# Fitting an antibody Fv to a helical face of a Pontibacillus dehydratase

A binder for this site had to cover small nonpolar patches while accommodating the acidic, basic and amide side chains around them. The site was a mostly helical surface of a putative pterin-4-alpha-carbinolamine dehydratase from Pontibacillus. All structures and binding outcomes here were computational estimates, and none was measured.

Target sequence: MSTLSQTEIKQKHEDIPQWEVKDEVEIERVYTFAQYKDGLEFVQQIGTIADEKDHHPSIRLEYKEVIVALTSHDVGGLTNRDFDLAQRFDEVYENRK

Starting Fv: VH: EVTLKESGPALVKPTQTLTLTCTFSGFSLSTSGVGVGWIRQPPGKALEWLANINYNDKNKYNPSLKNRLTISKDTSKNQVVLTMTNMDPVDTATYYCARVSFRYINVWGQGTMVTVSS VL: DIQMTQSPSSLSASVGDRVTITCLASEDVDGRLAWYQQKPGKAPKLLIYAAFALQSGVPSRFSGSGSGTDYTLTISSLQPEDFATYYCQQGYSYPLTFGGGTKVEIK

Structure prediction before any mutation:
Amino acid sequence: MSTLSQTEIKQKHEDIPQWEVKDEVEIERVYTFAQYKDGLEFVQQIGTIADEKDHHPSIRLEYKEVIVALTSHDVGGLTNRDFDLAQRFDEVYENRK
Amino acid sequence: EVTLKESGPALVKPTQTLTLTCTFSGFSLSTSGVGVGWIRQPPGKALEWLANINYNDKNKYNPSLKNRLTISKDTSKNQVVLTMTNMDPVDTATYYCARVSFRYINVWGQGTMVTVSS
Amino acid sequence: DIQMTQSPSSLSASVGDRVTITCLASEDVDGRLAWYQQKPGKAPKLLIYAAFALQSGVPSRFSGSGSGTDYTLTISSLQPEDFATYYCQQGYSYPLTFGGGTKVEIK
């Protein structure tokens, strides 16, 4: 598995427009919540998905935010796994509303 | 609150074209990953997905019915319209419109029963 | 097309029983699996999405599990209001497809 090209990243980013692409090596999104406990539950849900896919984000739980970052450490950049997982997380977030 | 309501004829004769309108509120079709879909259920039978429309007009159709289906939207009126040509008695079913979020059907309309008979 | 096979097609159980319904996909659906509850004369209601995620307002006695092709809906302690037909649905690829349904009757 190799890192995605700049063109491929731009195409994949269209599916997850609320994520920020950082230096072509990482993607990040800040998810917002009305209550701390809702963010905590979201962390548990996306953690379950990460374990199932054997691909894990950096997750930071704040008072009313969850900051999630994804990269493929084994190849030193972004791969399809990062974008697929980001889409799965967005699906959970949108359906929680 | 998200709501959807189906409207259209209760009775259609074979070979006629069915037109169903979905009027929705509480959400926007401009949101990525969000759309309106149509699902039907013949009496006593399982659910069957028909079509989806979303913010970018990339309509998706059940390929077994693709030649018969057209889905369109009027975002200014919060309406989605399904047209199904050449109706047959086997198409007798309850037709639902629904909010679709990333291919999950998270809010359903109440449904409208459409009977196709002579 | 991805075929969804539900089992059992019907079951009878007592209030308080643990009920398990299974859904088998003809291909790997990558956890993009939903469960719906439908009561007689009513529209379906989403219970579970993403194989395990509980929709808002759904009681915690409902849970979903599984991966790949094999998925399960569990009702940990059946209640009288759980009398309904349950459907699985895959969201991995178009056309979206449903299982045949499982009718749960309370003895």

HC and LC mark the antibody's heavy and light chains, and residues without a prefix belong to the target. Numbering is sequential along each chain.

In the starting model, HC CDR-H3 lay against the target from Asp90 to Asn95. LC CDR-L1 formed salt bridges with Lys53 and Glu91, while LC CDR-L2 covered Gln45, Thr48 and Ile49. Each step was made on the running best and compared with it.

## 1. LC Phe52→Glu

The mutation LC Phe52→Glu gave a predicted loss. The original CDR-L2 ring had rested on Gln45, Thr48 and Ile49, whereas the variant could not be placed reliably. A carboxylate was probably a poor cover for this partly nonpolar patch.

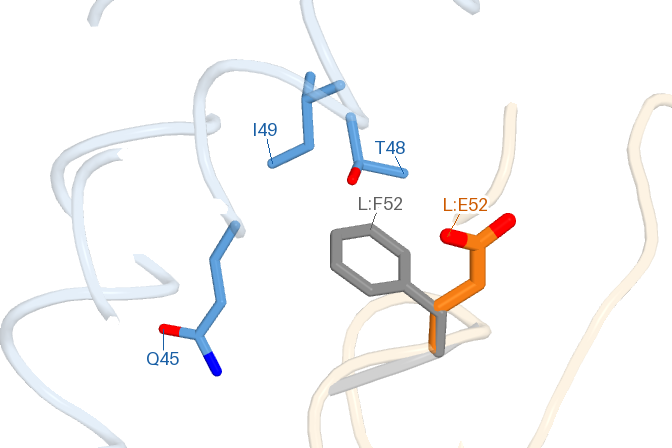
LC Phe52→Glu, laid onto the earlier design's pose, with the old side chain gray, the new one orange, and target Gln45, Thr48 and Ile49 blue. Here and below, any dashes link polar atoms that lie close in one sampled model; some don't hold up in repeat predictions, and the text doesn't count them.

## 2. LC Phe52→Gln

LC Phe52→Gln underperformed in silico. No trustworthy pose emerged with the neutral amide either, suggesting that losing the ring's packing mattered even without an added charge.

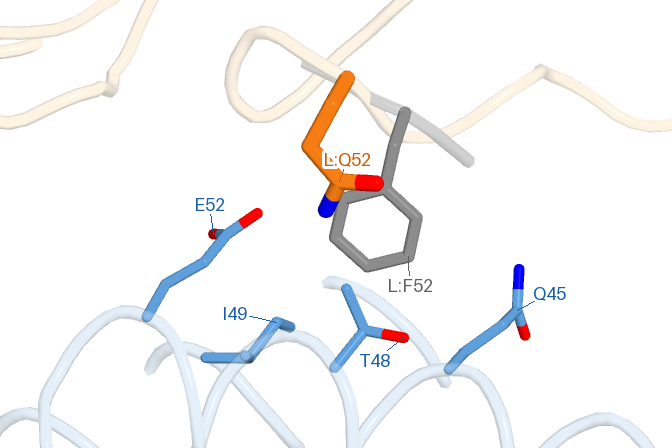
LC Phe52→Gln beside target Gln45, Thr48, Ile49 and Glu52.

## 3. LC Tyr49→Glu

LC Tyr49→Glu was predicted to destabilize the complex. This framework tyrosine had hydrogen-bonded to the Val92 backbone and lain against Val92 and Asn95. The variant's placement was uncertain, but glutamate, lacking both ring and hydroxyl, probably filled neither role.

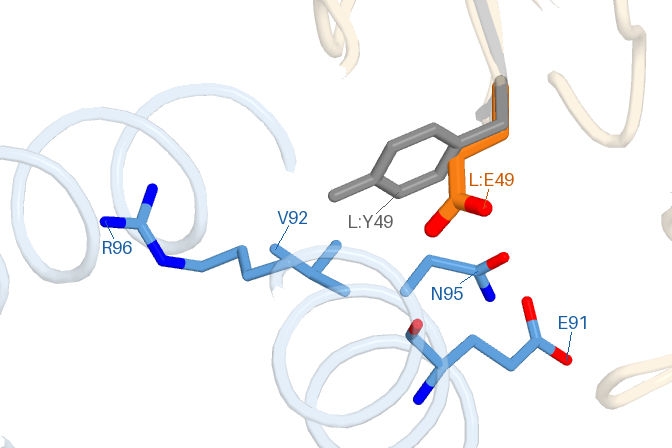
LC Tyr49→Glu, superimposed on the earlier pose, with target Glu91, Val92, Asn95 and Arg96.

## 4. LC Ala50→Phe

For LC Ala50→Phe, the predicted effect was negative. The CDR-L2 alanine had only grazed Arg88 and Val92, and the larger residue yielded no dependable binding geometry. There may have been too little room for a ring.

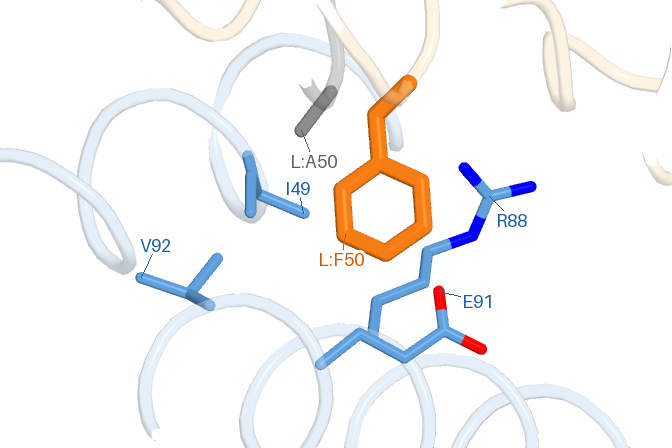
LC Ala50→Phe near target Ile49, Arg88, Glu91 and Val92.

## 5. HC Arg99→Gly

A predicted loss followed HC Arg99→Gly. The CDR-H3 arginine had formed a salt bridge with Glu94, and the variant's pose was unresolved. Removing the charge pair could have been responsible, as could loosening the loop with glycine.

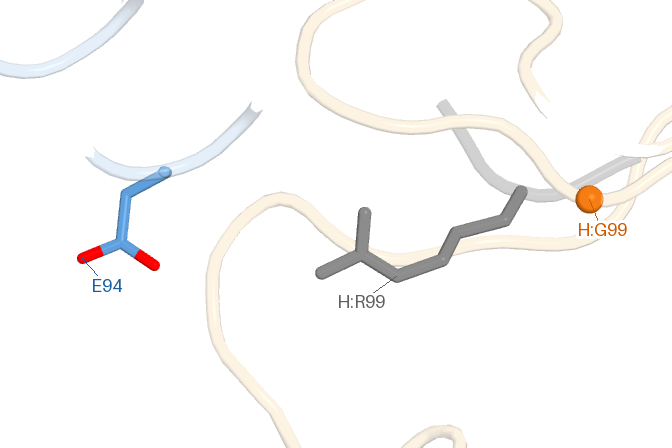
HC Arg99→Gly with target Glu94.

## 6. HC Asn106→Tyr

HC Asn106→Tyr underperformed the running best in silico. The CDR-H3 asparagine had hydrogen-bonded to Asn95, while the tyrosine variant had no convincing fit. Its longer, bulkier side chain was probably unable to reproduce that bond.

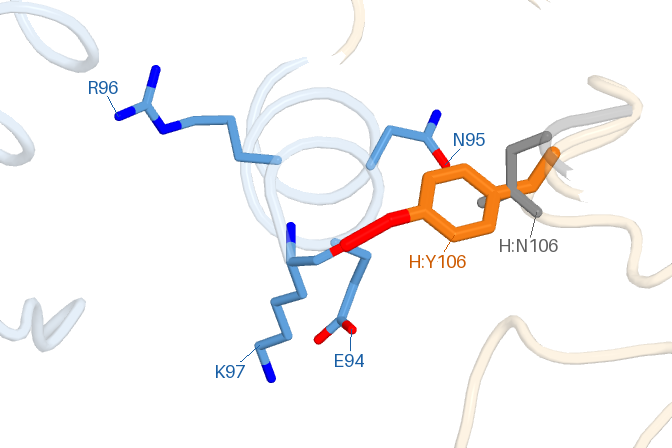
HC Asn106→Tyr beside target Glu94, Asn95, Arg96 and Lys97.

## 7. LC Ala50→Trp

The predicted effect of LC Ala50→Trp was negative. Alanine's glancing contact with Arg88 and Val92 gave way to an uncertain pose, as with phenylalanine, again suggesting limited space. The starting design remained the running best.

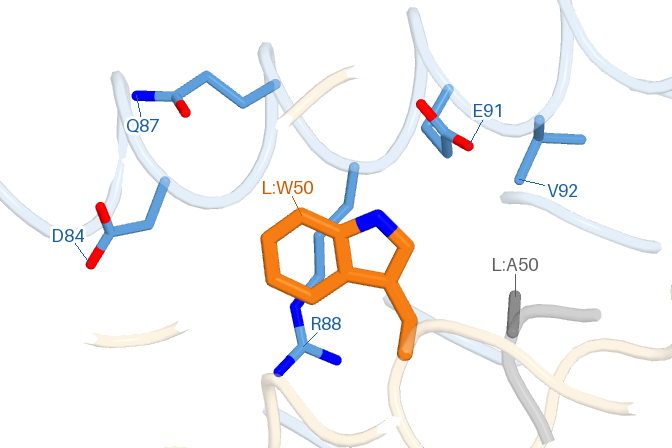
LC Ala50→Trp among target Asp84, Gln87, Arg88, Glu91 and Val92.

## 8. LC Ala53→Val

LC Ala53→Val gave a large predicted gain and was carried forward in the running best. Alanine at this CDR-L2 position had scarcely reached Gln45, whereas valine packed against it. The added methyl groups plausibly filled a gap next to LC Phe52. Elsewhere, HC Ser101 lost its side-chain hydrogen bond to Asn95, apparently an affordable cost.

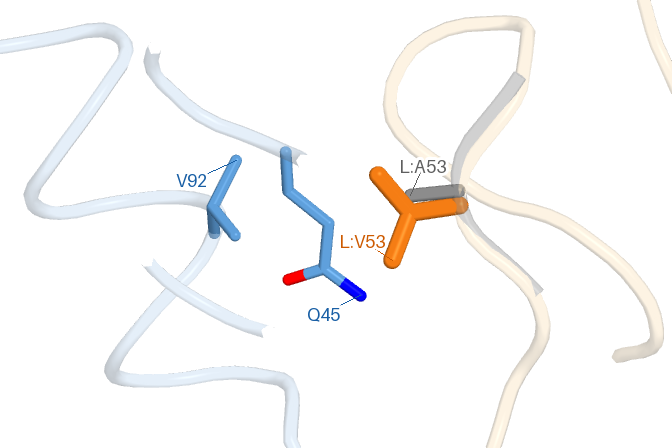
LC Ala53→Val with target Gln45 and Val92.

## 9. LC Phe52→Ser

Against the new running best, LC Phe52→Ser produced a large predicted loss. The variant could not be positioned with confidence. Serine was probably too small and polar to replace a ring spanning Gln45, Thr48 and Ile49.

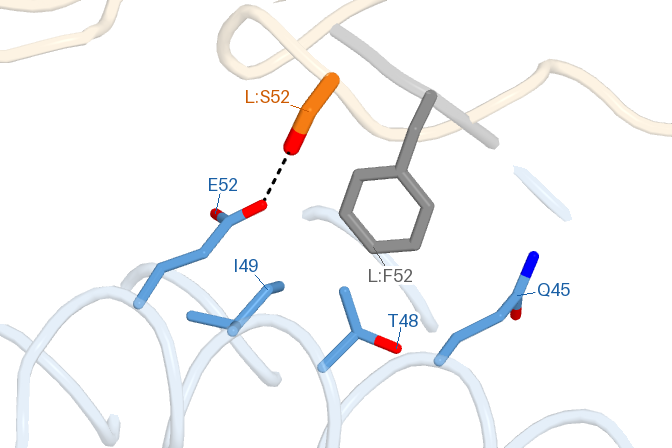
LC Phe52→Ser facing target Gln45, Thr48, Ile49 and Glu52.

## 10. LC Tyr49→Trp

LC Tyr49→Trp was predicted to destabilize the complex strongly. In the running best, tyrosine hydrogen-bonded to the backbones of Val92 and Arg96. Tryptophan kept the packing against Val92 and Asn95 and extended it to Arg96, but lost those bonds, suggesting that aromatic surface could not substitute for a well-placed hydroxyl.

Other contacts shifted too. HC Tyr104 left Asn95, HC Ser101 bonded to Asn95 through its side chain in place of the earlier backbone bond, and LC Ser67 met Glu52.

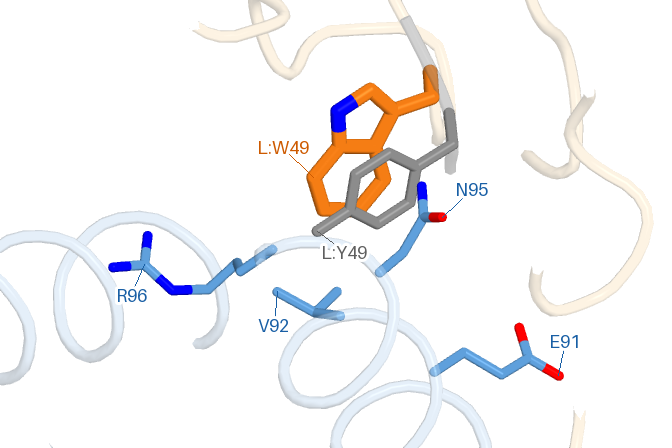
LC Tyr49→Trp beside target Glu91, Val92, Asn95 and Arg96.

## 11. LC Phe52→Tyr

LC Phe52→Tyr underperformed by a wide margin in silico. The ring still lay on Thr48 but no longer on Gln45 or Ile49, so accommodating the hydroxyl may have displaced it. LC Tyr49 also lost its bond to the Arg96 backbone. Asp84 gained a salt bridge with LC Arg32 but came near the like-charged LC Asp30, and HC Ser32 picked up contact with Pro17.

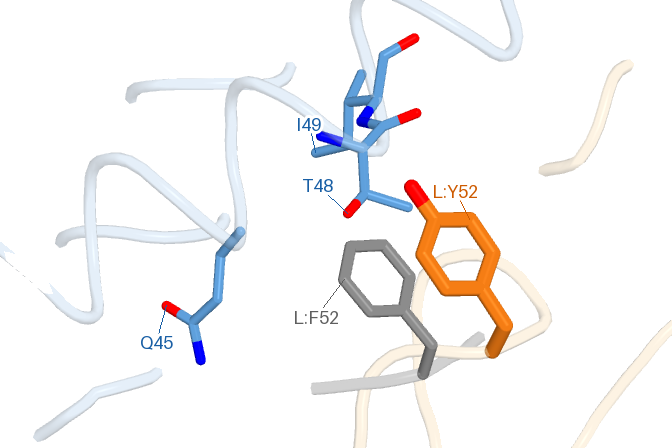
LC Phe52→Tyr with target Gln45, Thr48 and Ile49.

## 12. LC Phe52→Thr

With LC Phe52→Thr, the predicted effect was strongly negative. No reliable pose was found, and threonine's short branch presumably could not cover the patch from Gln45 to Ile49. Together, the replacements here pointed to a need for a broad, wholly nonpolar side chain.

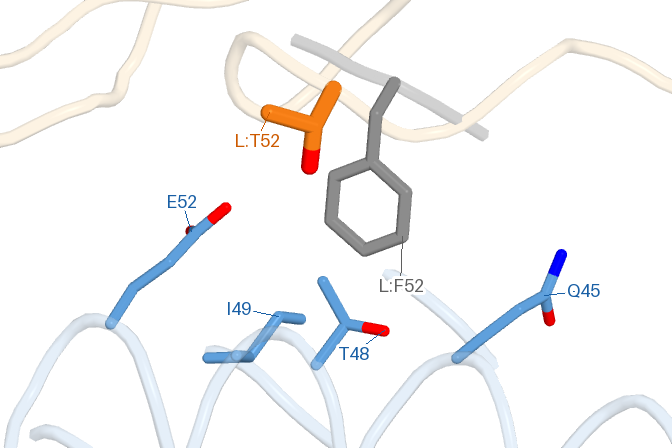
LC Phe52→Thr near target Gln45, Thr48, Ile49 and Glu52.

## 13. HC Asn106→Ser

HC Asn106→Ser brought a predicted loss. Asparagine had hydrogen-bonded to Asn95, which the shorter serine only brushed, although HC Ser101 regained its side-chain bond there. Since tyrosine had also underperformed, asparagine's particular reach and amide geometry seemed to matter.

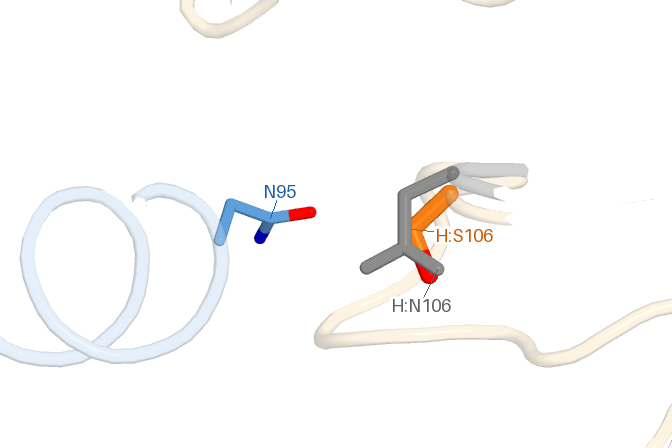
HC Asn106→Ser beside target Asn95.

## 14. LC Gly31→Tyr

LC Gly31→Tyr was predicted to destabilize the complex. The CDR-L1 glycine had made only marginal contact with Arg88, while tyrosine hydrogen-bonded to Glu52 and lay against Glu52 and Lys53. HC Ser32 also met Pro17, and LC Gln55 bonded to the Asn95 backbone.

However, HC Tyr104 came off Asn95, LC Phe52 came off Gln45, and LC Tyr49 lost its Arg96 backbone bond. The new contacts may have come at the expense of more valuable ones.

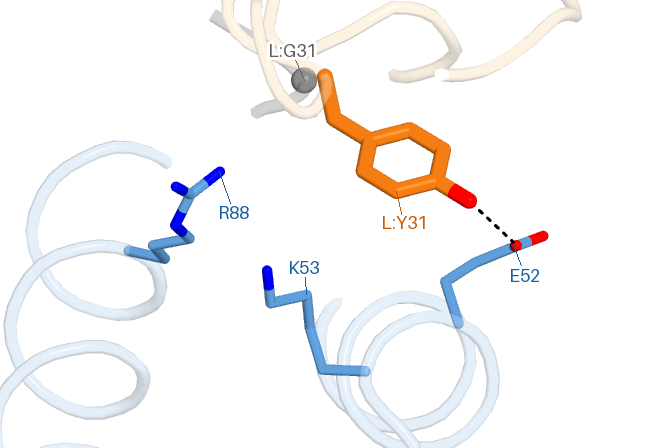
LC Gly31→Tyr with target Glu52, Lys53 and Arg88.

## 15. LC Asp30→Gln

A large predicted loss came with LC Asp30→Gln. This CDR-L1 position kept its backbone hydrogen bond to Arg88, but its salt bridge with Lys53 became an ordinary hydrogen bond. The negative charge therefore appeared important, and a restored side-chain bond from HC Ser101 to Asn95 did not compensate.

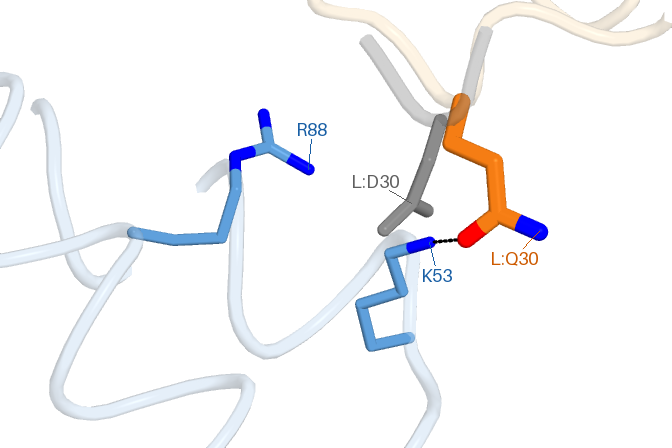
LC Asp30→Gln beside target Lys53 and Arg88.

## 16. LC Gly31→Glu

In silico, LC Gly31→Glu underperformed severely. Glycine had just skimmed Arg88, and the variant's geometry was too uncertain for contacts to explain the result. Repulsion from Glu52 was possible, though the loss with tyrosine suggested that the loop might also depend on glycine's small size or backbone freedom.

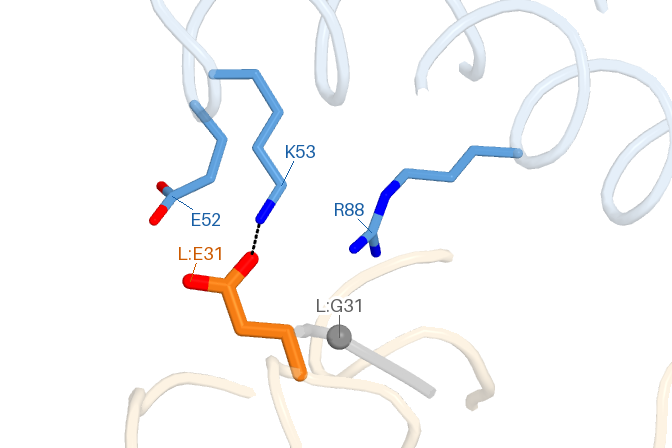
LC Gly31→Glu near target Glu52, Lys53 and Arg88.

## 17. HC Ser101→Val

HC Ser101→Val was predicted to stabilize the complex greatly, and it joined the running best. Valine kept this CDR-H3 position's backbone hydrogen bond to Asn95 and added packing against Glu94 and Asn95. The serine hydroxyl had not been bonded to the target in the preceding design, so the exchange probably added buried surface at little cost.

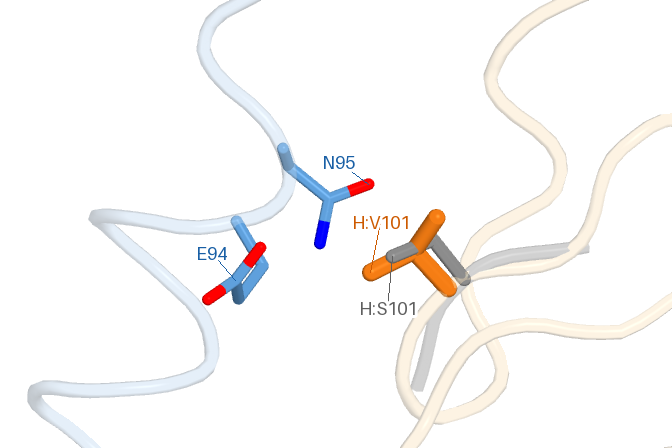
HC Ser101→Val with target Glu94 and Asn95.

## The resulting design and the target's preferences

The overall best design carried LC Ala53→Val and HC Ser101→Val. It far outperformed the start in silico, and its interface was predicted with confidence.

Final Fv: VH: EVTLKESGPALVKPTQTLTLTCTFSGFSLSTSGVGVGWIRQPPGKALEWLANINYNDKNKYNPSLKNRLTISKDTSKNQVVLTMTNMDPVDTATYYCARVVFRYINVWGQGTMVTVSS VL: DIQMTQSPSSLSASVGDRVTITCLASEDVDGRLAWYQQKPGKAPKLLIYAAFVLQSGVPSRFSGSGSGTDYTLTISSLQPEDFATYYCQQGYSYPLTFGGGTKVEIK

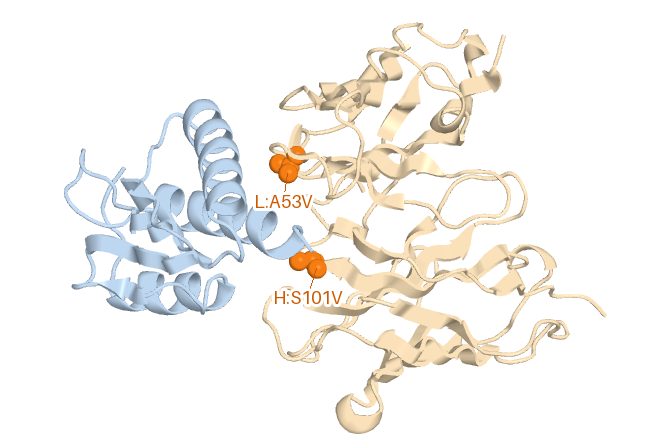
The whole final complex, with the target pale blue, the binder pale orange, and the side chains from LC Ala53→Val and HC Ser101→Val as orange spheres.

The predictions favored compact nonpolar side chains where packing had been sparse, namely LC Val53 against Gln45 and HC Val101 against Glu94 and Asn95. Even these polar target residues offered surface to pack against. The predictions also favored keeping LC Phe52 across Gln45, Thr48 and Ile49, the LC Tyr49 hydroxyl at the Val92 backbone, the LC Asp30 charge opposite Lys53, and the HC Asn106 amide at Asn95.

HC Phe102, lying on Asp90, Glu91 and Glu94, and LC Arg32, paired with Glu91, also formed part of the interface but were never varied. HC Arg99 was preferred to glycine, although its starting salt bridge was not among the final contacts.

The changes to avoid, by these predictions, were polar replacements for LC Phe52, even tyrosine, large rings at LC Ala50, bulky or acidic side chains at LC Gly31, and mutations that removed the polar groups anchoring LC Tyr49, LC Asp30 or HC Asn106 to the target.